Scientist: The surface this nanobody covers is a helix and its neighboring loops and strand, on a C-type lectin domain-containing protein from Perciformes. Numbering runs sequentially along each chain, without an antibody scheme.

Target: MKGLYHNQTLKTNQLENEKDHLKAANNNLTRERDELQKLVNETTCCPNRWTQFGNSCYFISSVKENWSVSNTLCQSYDAQLVIISSKEEQEFITSFKRRTWIGLTDGEREGVWKWVDGTAPNETYWRSSQPDNMLNEDCVESSTVYNMGNWNDFRCNANVYFTCEKVLT

Starting binder: QVQLQESGGGLVQPGGSLRLSCAASGTDSNFDLAGWYRQAPGKERELVASIGIFGKTYYAESVEGRFTISRDNVKNTLYLQMNSLKPEDTAMYYCRDFLTESWGQGTQVTVSS

The predicted pose of the binder on its target:
Amino acid sequence: MKGLYHNQTLKTNQLENEKDHLKAANNNLTRERDELQKLVNETTCCPNRWTQFGNSCYFISSVKENWSVSNTLCQSYDAQLVIISSKEEQEFITSFKRRTWIGLTDGEREGVWKWVDGTAPNETYWRSSQPDNMLNEDCVESSTVYNMGNWNDFRCNANVYFTCEKVLT
Amino acid sequence: QVQLQESGGGLVQPGGSLRLSCAASGTDSNFDLAGWYRQAPGKERELVASIGIFGKTYYAESVEGRFTISRDNVKNTLYLQMNSLKPEDTAMYYCRDFLTESWGQGTQVTVSS
């Protein structure tokens, strides 16, 4: 009886020591993982198949979707339909040579264009004669025509490629 | 090329549950951006749920609170848990990997009283 109790006590102590070592190792690995994650974030890494331009990562879809689904898919990636705020960004998006939804709509109030973040557009790049304010053309695509103005208002239920943007911070 | 195979559909009574699976093969797909669509007879294919690289999910309003999308990166499998099923959920269900433009063949879900 005494020998069995003593052996159980020694085994209990051994398991507690092993638990403490594993806990310490786990804490160290967690710390190292967090430090490496911070370094990765600071070096400005875009996910695979995303392209960096300036302080953002961009995803150009390989599939066509309507505007609403396109925006939802961007949000699933913790991003949004692209917001174009400079000439340089407009030229970059156009360089992919793909008709693409951008994050501009007047669906809340006809003729009042807003980006998906709720802000009003400052610089715009409308194609000549656009927007023409036809009913049911509440969404904006950027066309493949290279020039300063290639935005077109278009039917939101049309299937078009889409471009997501994730701002790096 | 990604090849996707859906499974887990079938006939179920209203209020029942089903779990759909989508397996990817012959590819480096890991469902970093993926989703489930459905197509009811006479209707267009609609997005039901999507999931992104960090696990952020979105659901159509008609299924919010009843359906749950998930993935298992080890098994390279996408799931759709469907609870509290309604006759309106009757459709062919398709999985999709948005990085590789892949569609599955579909699995039929039929909810009938």
């Amino acid at each position: 009886m005494k020998g069995l109790y003593h052996n159980q006590t020694l085994k209990t102590n051994q398991l507690e020591n092993e638990k403490d070592h594993l806990k310490a190792a786990n804490n160290n690995l967690t710390r190292e993982r967090d430090e490496l994650q911070k370094l990765v974030n600071e070096t400005t890494c875009c996910p695979n198949r995303w392209t960096q331009f300036g302080n953002s990562c961009y995803f150009i879809s390989s599939v066509k979707e309507n505007w609403s689904v396109s925006n939802t898919l961007c949000q699933s990636y913790d991003a949004q339909l692209v917001i174009i705020s400079s000439k340089e960004e407009q030229e970059f998006i156009t360089s992919f040579k793909r008709r693409t939804w951008i994050g501009l709509t007047d669906g809340e109030r006809e003729g009042v264009w807003k980006w998906v973040d709720g802000t009003a557009p400052n610089e715009t790049y409308w194609r000549s004669s656009q927007p023409d304010n036809m009913l049911n053309e509440d969404c904006v695509e950027s066309s493949t025509v290279y020039n300063m103005g290639n935005w077109n208002d278009f039917r939101c239920n049309a299937n078009v490629y889409f471009t997501c943007e994730k701002v790096l911070t | 090329q990604v090849q996707l195979q859906e499974s887990g559909g079938g006939l179920v009574q209203p209020g029942g549950s089903l779990r759909l699976s989508c397996a990817a093969s012959g590819t480096d797909s890991n469902f970093d951006l993926a989703g489930w669509y459905r197509q009811a007879p006479g209707k267009e294919r609609e997005l039901v749920a999507s999931i992104g690289i960090f696990g952020k999910t979105y659901y159509a309003e008609s299924v919010e609170g009843r359906f749950t999308i998930s993935r298992d990166n080890v098994k390279n499998t996408l799931y759709l848990q469907m609870n509290s099923l309604k006759p309106e959920d009757t459709a062919m269900y398709y999985c999709r990997d948005f990085l590789t433009e892949s569609w599955g063949q579909g699995t039929q879900v039929t909810v009938s009283s």

Colleague: Every structure and binding effect we discuss is computed, not measured. Each round modifies the incumbent, the best binder so far.

Scientist: Take Y58L. The binder's Y58, in CDR2, rests on the target helix at T72, Q75 and S76.

Colleague: That is predicted to be harmful. No reliable pose emerges, perhaps because leucine covers less helix in this setting.

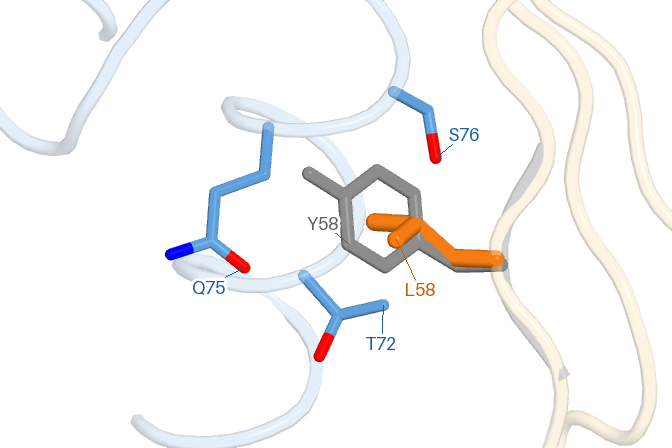
Y58L beside target T72, Q75 and S76, with the old side chain gray, the new orange and the target blue. Here and below, any dashes link polar atoms that lie close in one sampled model; the text counts only contacts that most of the models share.

Scientist: And G52A? This CDR2 glycine only grazes the target's S76.

Colleague: It is predicted to be very harmful, leaving the binder's placement uncertain. The loop, as it stands, may not accommodate a methyl group.

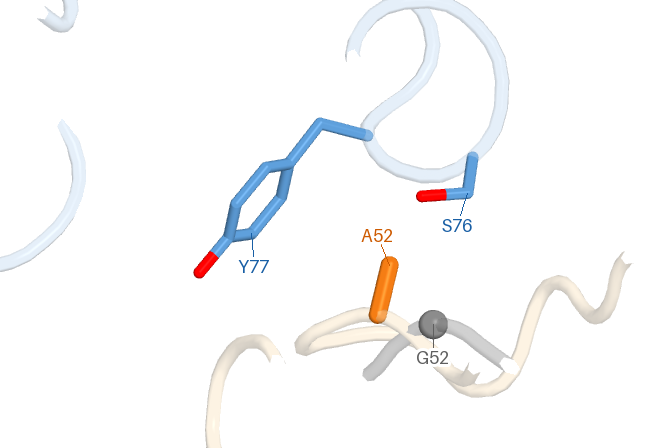
G52A near target S76 and Y77.

Scientist: What about G52A+T57A? T57, also in CDR2, has no stable target contact.

Colleague: The pair is predicted to be very helpful and becomes the incumbent. A52 nestles against the target's S76 and Y77, though binder R96 leaves target V63. A57 makes no stable contact, yet it alone separates this round from the previous one, so it may let the loop accommodate A52.

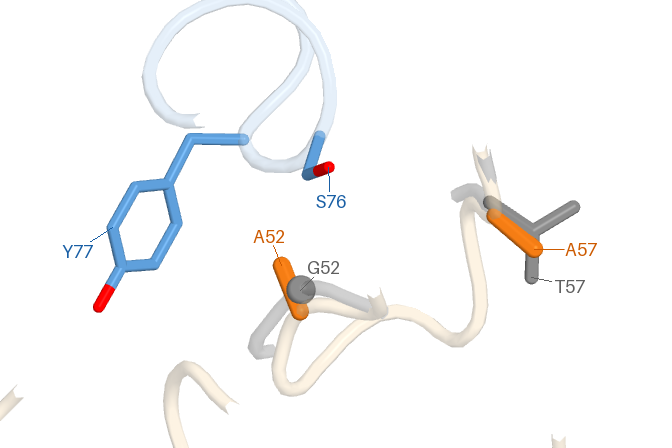
G52A+T57A with target S76 and Y77.

Scientist: Next, L33E+S50A. L33 in CDR1 leans on the target's L73 and Y77, and S50 in CDR2 hydrogen-bonds to its S76.

Colleague: Together they are predicted to be severely harmful, with no convincing pose. Placing a charge on a hydrophobic patch or deleting the hydroxyl could each be responsible.

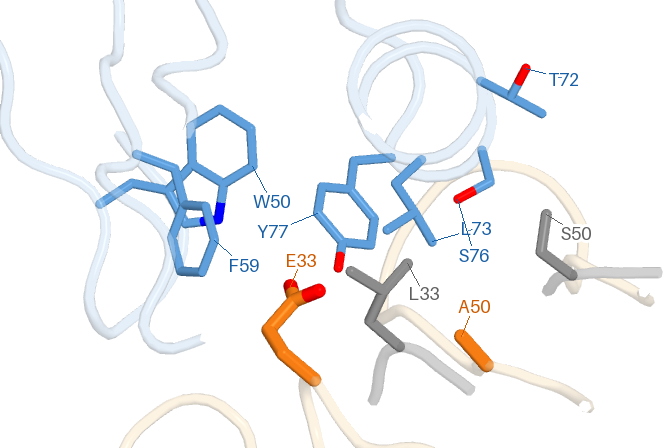
L33E+S50A around target L73, S76 and Y77.

Scientist: Then S50Y+K56L? Besides that S50 hydrogen bond, there is a salt bridge from K56 in CDR2 to the target's D78.

Colleague: A strongly harmful effect is predicted, and the pose is unresolved. Tyrosine may crowd the helix, while leucine cannot pair with aspartate.

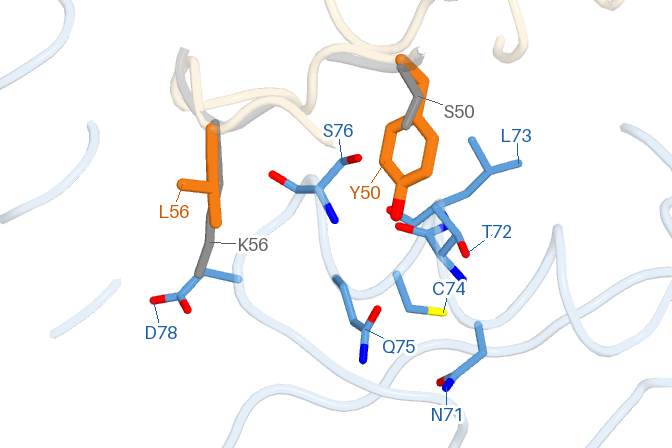
S50Y+K56L near target T72, S76 and D78.

Scientist: How about S50H+I51L? S50 bonds to the target's S76, which neighboring I51 merely brushes.

Colleague: This is also predicted to be very harmful, with no dependable pose. Position 50 may need a small polar residue, but each replacement comes with another change.

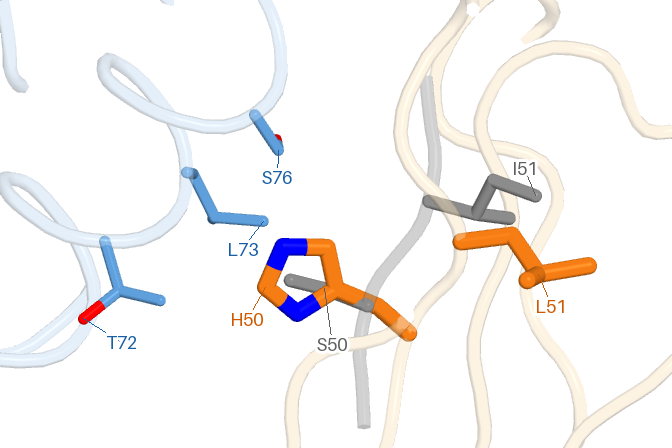
S50H+I51L by target T72, L73 and S76.

Scientist: Consider I53V+R96F. I53 in CDR2 skims the target's Y77, and R96 in CDR3 forms a salt bridge with its E65.

Colleague: The prediction is markedly harmful. V53 has no stable contact, F96 lies against target V63, and the binder shifts, losing its holds on V69 and Q75. The new packing probably cannot offset those losses and the missing charge pair.

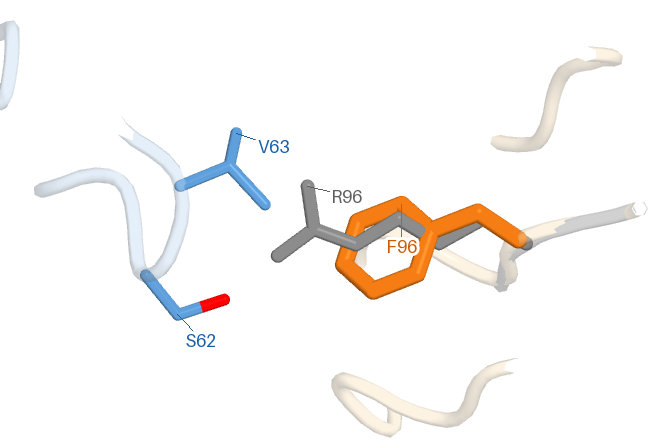
R96F with target S62 and V63.

Scientist: And L33F+F98Y? L33 meets the target's L73 and Y77, while F98 in CDR3 covers its V63 and L73.

Colleague: They are predicted to be highly harmful. F33 keeps both partners, but Y98 makes only glancing contact, and the shifted binder loses the S50 hydrogen bond. Extra bulk or a hydroxyl may fit this hydrophobic patch poorly.

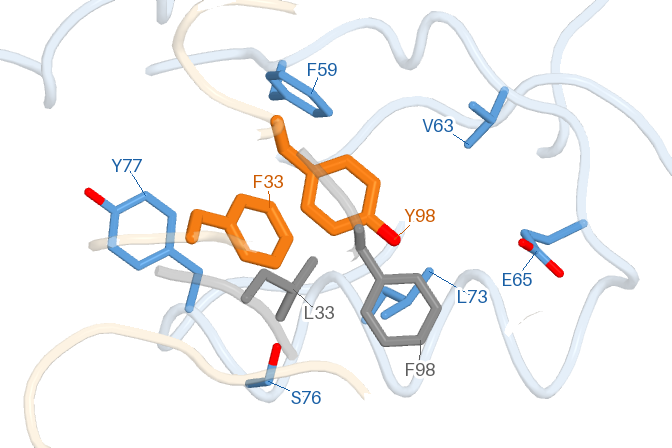
L33F+F98Y among target V63, L73 and Y77.

Scientist: What of D97E+L99F, in CDR3? D97 has no lasting contact. L99 sits on the target's R49 and F59, with a backbone hydrogen bond to its S62.

Colleague: This pair is predicted to be helpful and joins the incumbent. F99 keeps those contacts, E97 still has no steady partner, and binder E101 gains a hydrogen bond to the backbone of target K64. An aromatic ring plausibly suits the flat arginine and phenylalanine groups, though neither change is isolated.

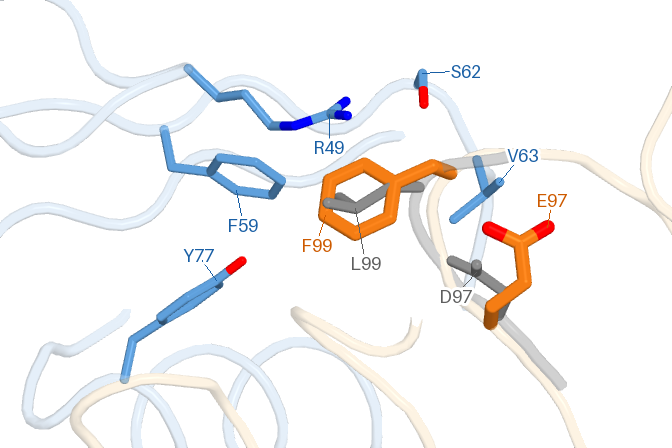
D97E+L99F near target R49, F59 and S62.

Scientist: Now L33I+A52V. L33 touches the target's L73 and Y77, and A52 its S76 and Y77.

Colleague: That is predicted to be harmless, with no real gain, so the incumbent stays. The binder moves: I33 reaches target W50, F59 and Y77, while V52 keeps only Y77. New packing seems to balance the loss of the S50 hydrogen bond and R96 salt bridge.

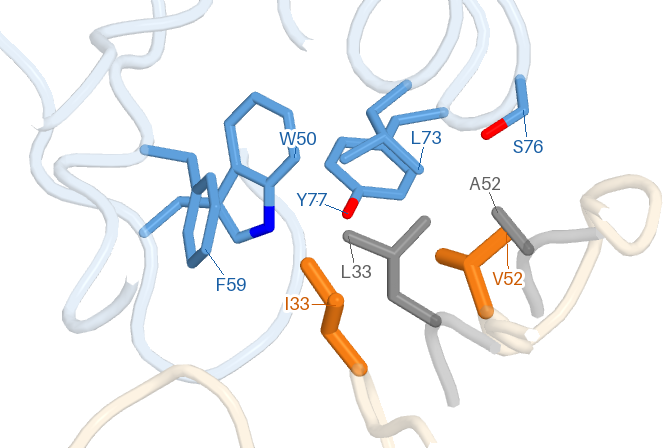
L33I+A52V with target W50, F59, S76 and Y77.

Scientist: Suppose we revert with A52G+F99L. A52 lies on the target's S76 and Y77, and F99 engages its R49, F59 and S62.

Colleague: Reverting is predicted to be very harmful. G52 scarcely reaches S76, L99 retains only R49, and hydrogen bonds to the backbones of target S76 and K64 disappear. Both smaller residues likely loosen the fit.

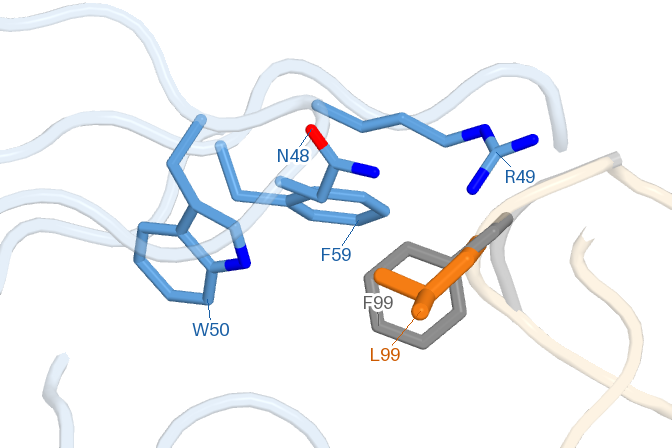
F99L beside target R49 and F59.

Scientist: What about L33I+Y58F? L33 contacts the target's L73 and Y77, and Y58 its T72, Q75 and S76.

Colleague: The predicted effect is neutral, and neither is kept. The pose shifts, with I33 again on W50, F59 and Y77, and F58 on the target's V69, T72 and L73. Hydrophobic contact apparently makes up for the tyrosine hydroxyl here.

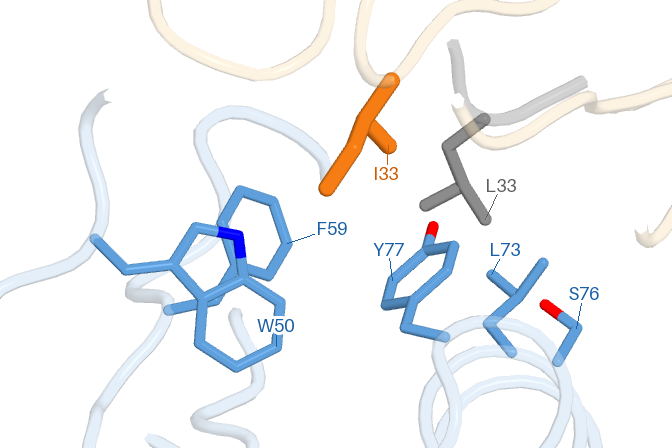
L33I with target W50, F59 and Y77.

Scientist: And A52G+Y58K? Between them, A52 and Y58 cover the target's T72, Q75, S76 and Y77.

Colleague: These are predicted to be deeply harmful. G52 hardly meets S76, K58 holds only T72, and the same two backbone hydrogen bonds vanish. Glycine and a flexible, charged lysine probably leave the helix poorly covered.

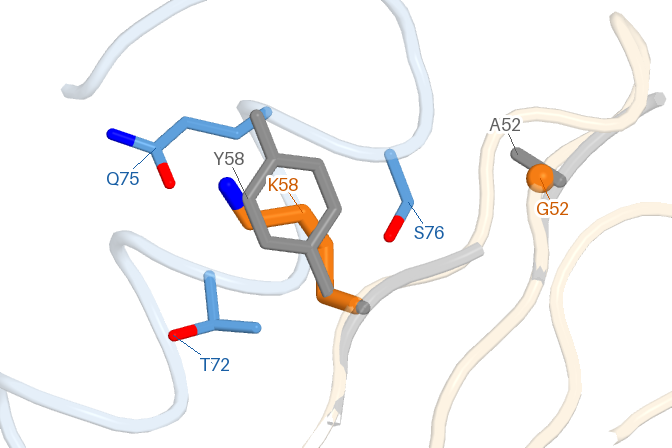
A52G+Y58K facing target T72, Q75 and S76.

Scientist: Take G55D+F99I. G55 in CDR2 lightly touches the target's S76 and D78, while F99 rests on its R49 and F59 and bonds to S62.

Colleague: The combination is predicted to be very harmful, with no trustworthy pose. Aspartate could repel D78 or strain the loop, and isoleucine may be a poor substitute for the ring.

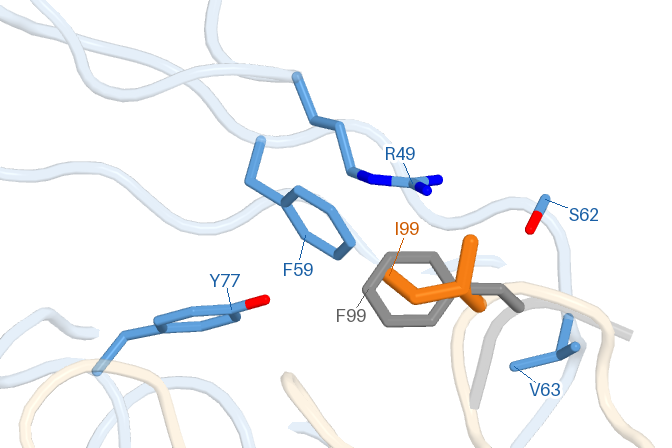
F99I near target R49, F59 and S62.

Scientist: K56R alone? The backbone of K56 hydrogen-bonds to that of the target's S76.

Colleague: It is predicted to be harmless but no improvement, so lysine stays. Arginine keeps the charge and that bond, which needs no particular side chain.

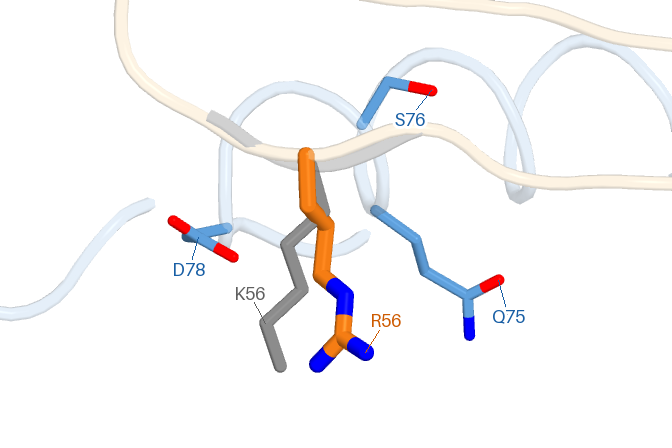
K56R beside target Q75, S76 and D78.

Scientist: How about Y58W+R96P? Y58 lies along the target's T72, Q75 and S76, and R96 pairs with its E65.

Colleague: The outcome is predicted to be strongly harmful, without a credible pose. Tryptophan may be too large, while proline removes the charge and could distort CDR3.

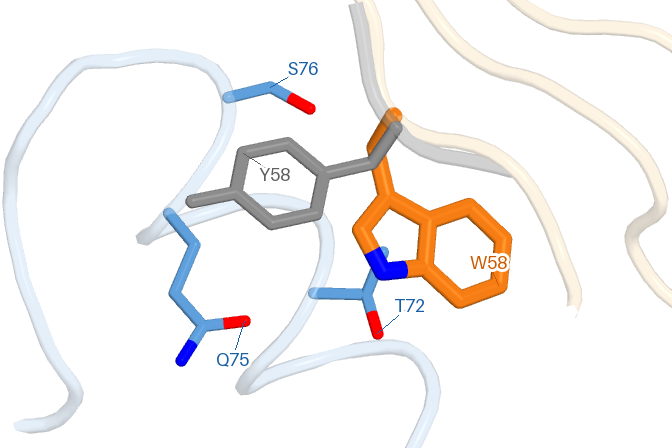
Y58W against target T72, Q75 and S76.

Scientist: And Y58L on this incumbent, where tyrosine still covers the target's T72, Q75 and S76?

Colleague: Here it is predicted to be helpful, and it is kept. Leucine holds all three, and binder K56 now also rests against S76. The same change is harmful in the starting binder, so the intervening changes may supply support that leucine needs. The contacts don't fully explain the reversal.

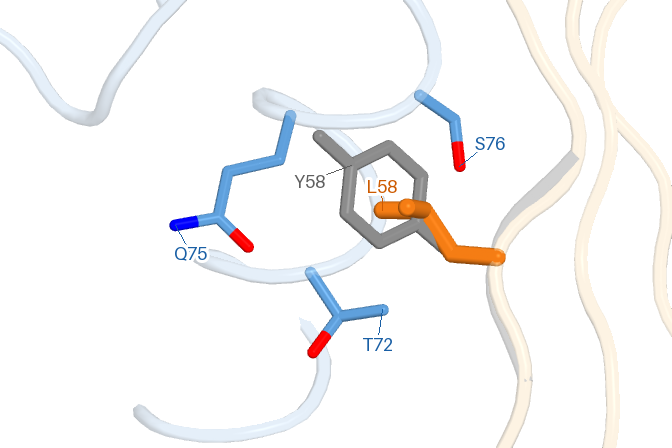
Y58L alongside target T72, Q75 and S76.

Scientist: Which design is best overall?

Colleague: The one with G52A+T57A+Y58L+D97E+L99F. It is predicted to bind far better than the start, with a confidently modelled interface.

Final binder: QVQLQESGGGLVQPGGSLRLSCAASGTDSNFDLAGWYRQAPGKERELVASIAIFGKALYAESVEGRFTISRDNVKNTLYLQMNSLKPEDTAMYYCREFFTESWGQGTQVTVSS

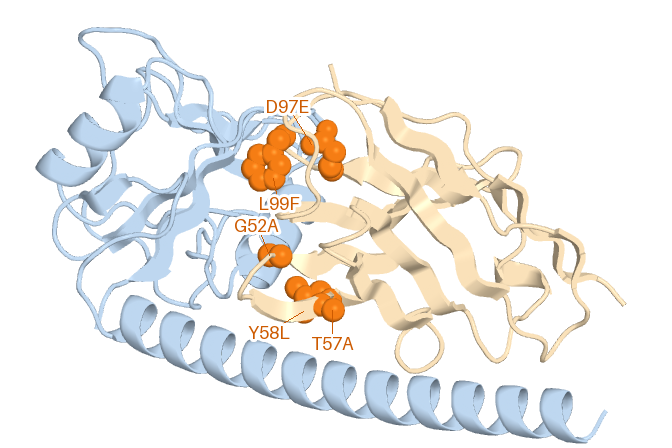
The final complex, with the target pale blue, the binder pale orange and changed side chains as orange spheres.

Scientist: So what does this target want from a binder?

Colleague: The predictions favor close, mostly hydrophobic coverage of its helix. That means binder A52 against S76 and Y77, accompanied by A57, then L33 on L73 and Y77, and framework L47 on V69 and T72. Position 58 takes an uncharged, medium-sized side chain, with leucine preferred once the other changes are present. In CDR3, they favor F98 over the target's V63 and L73, and F99 against its R49 and F59.

Polar contacts complete the modelled interface: binder S50 with target S76, Y37 and R96 with E65, K56 with D78, and E101 with the K64 backbone. Arginine also serves at 56.

The predictions discourage returning to glycine at 52, bulk at 50, charge at 33, 55 or 58, tryptophan at 58, and losing R96 or either CDR3 phenylalanine. Those warnings come from paired changes, so individual blame is uncertain, and positions 52 and 58 show how much a change can depend on the rest of the binder.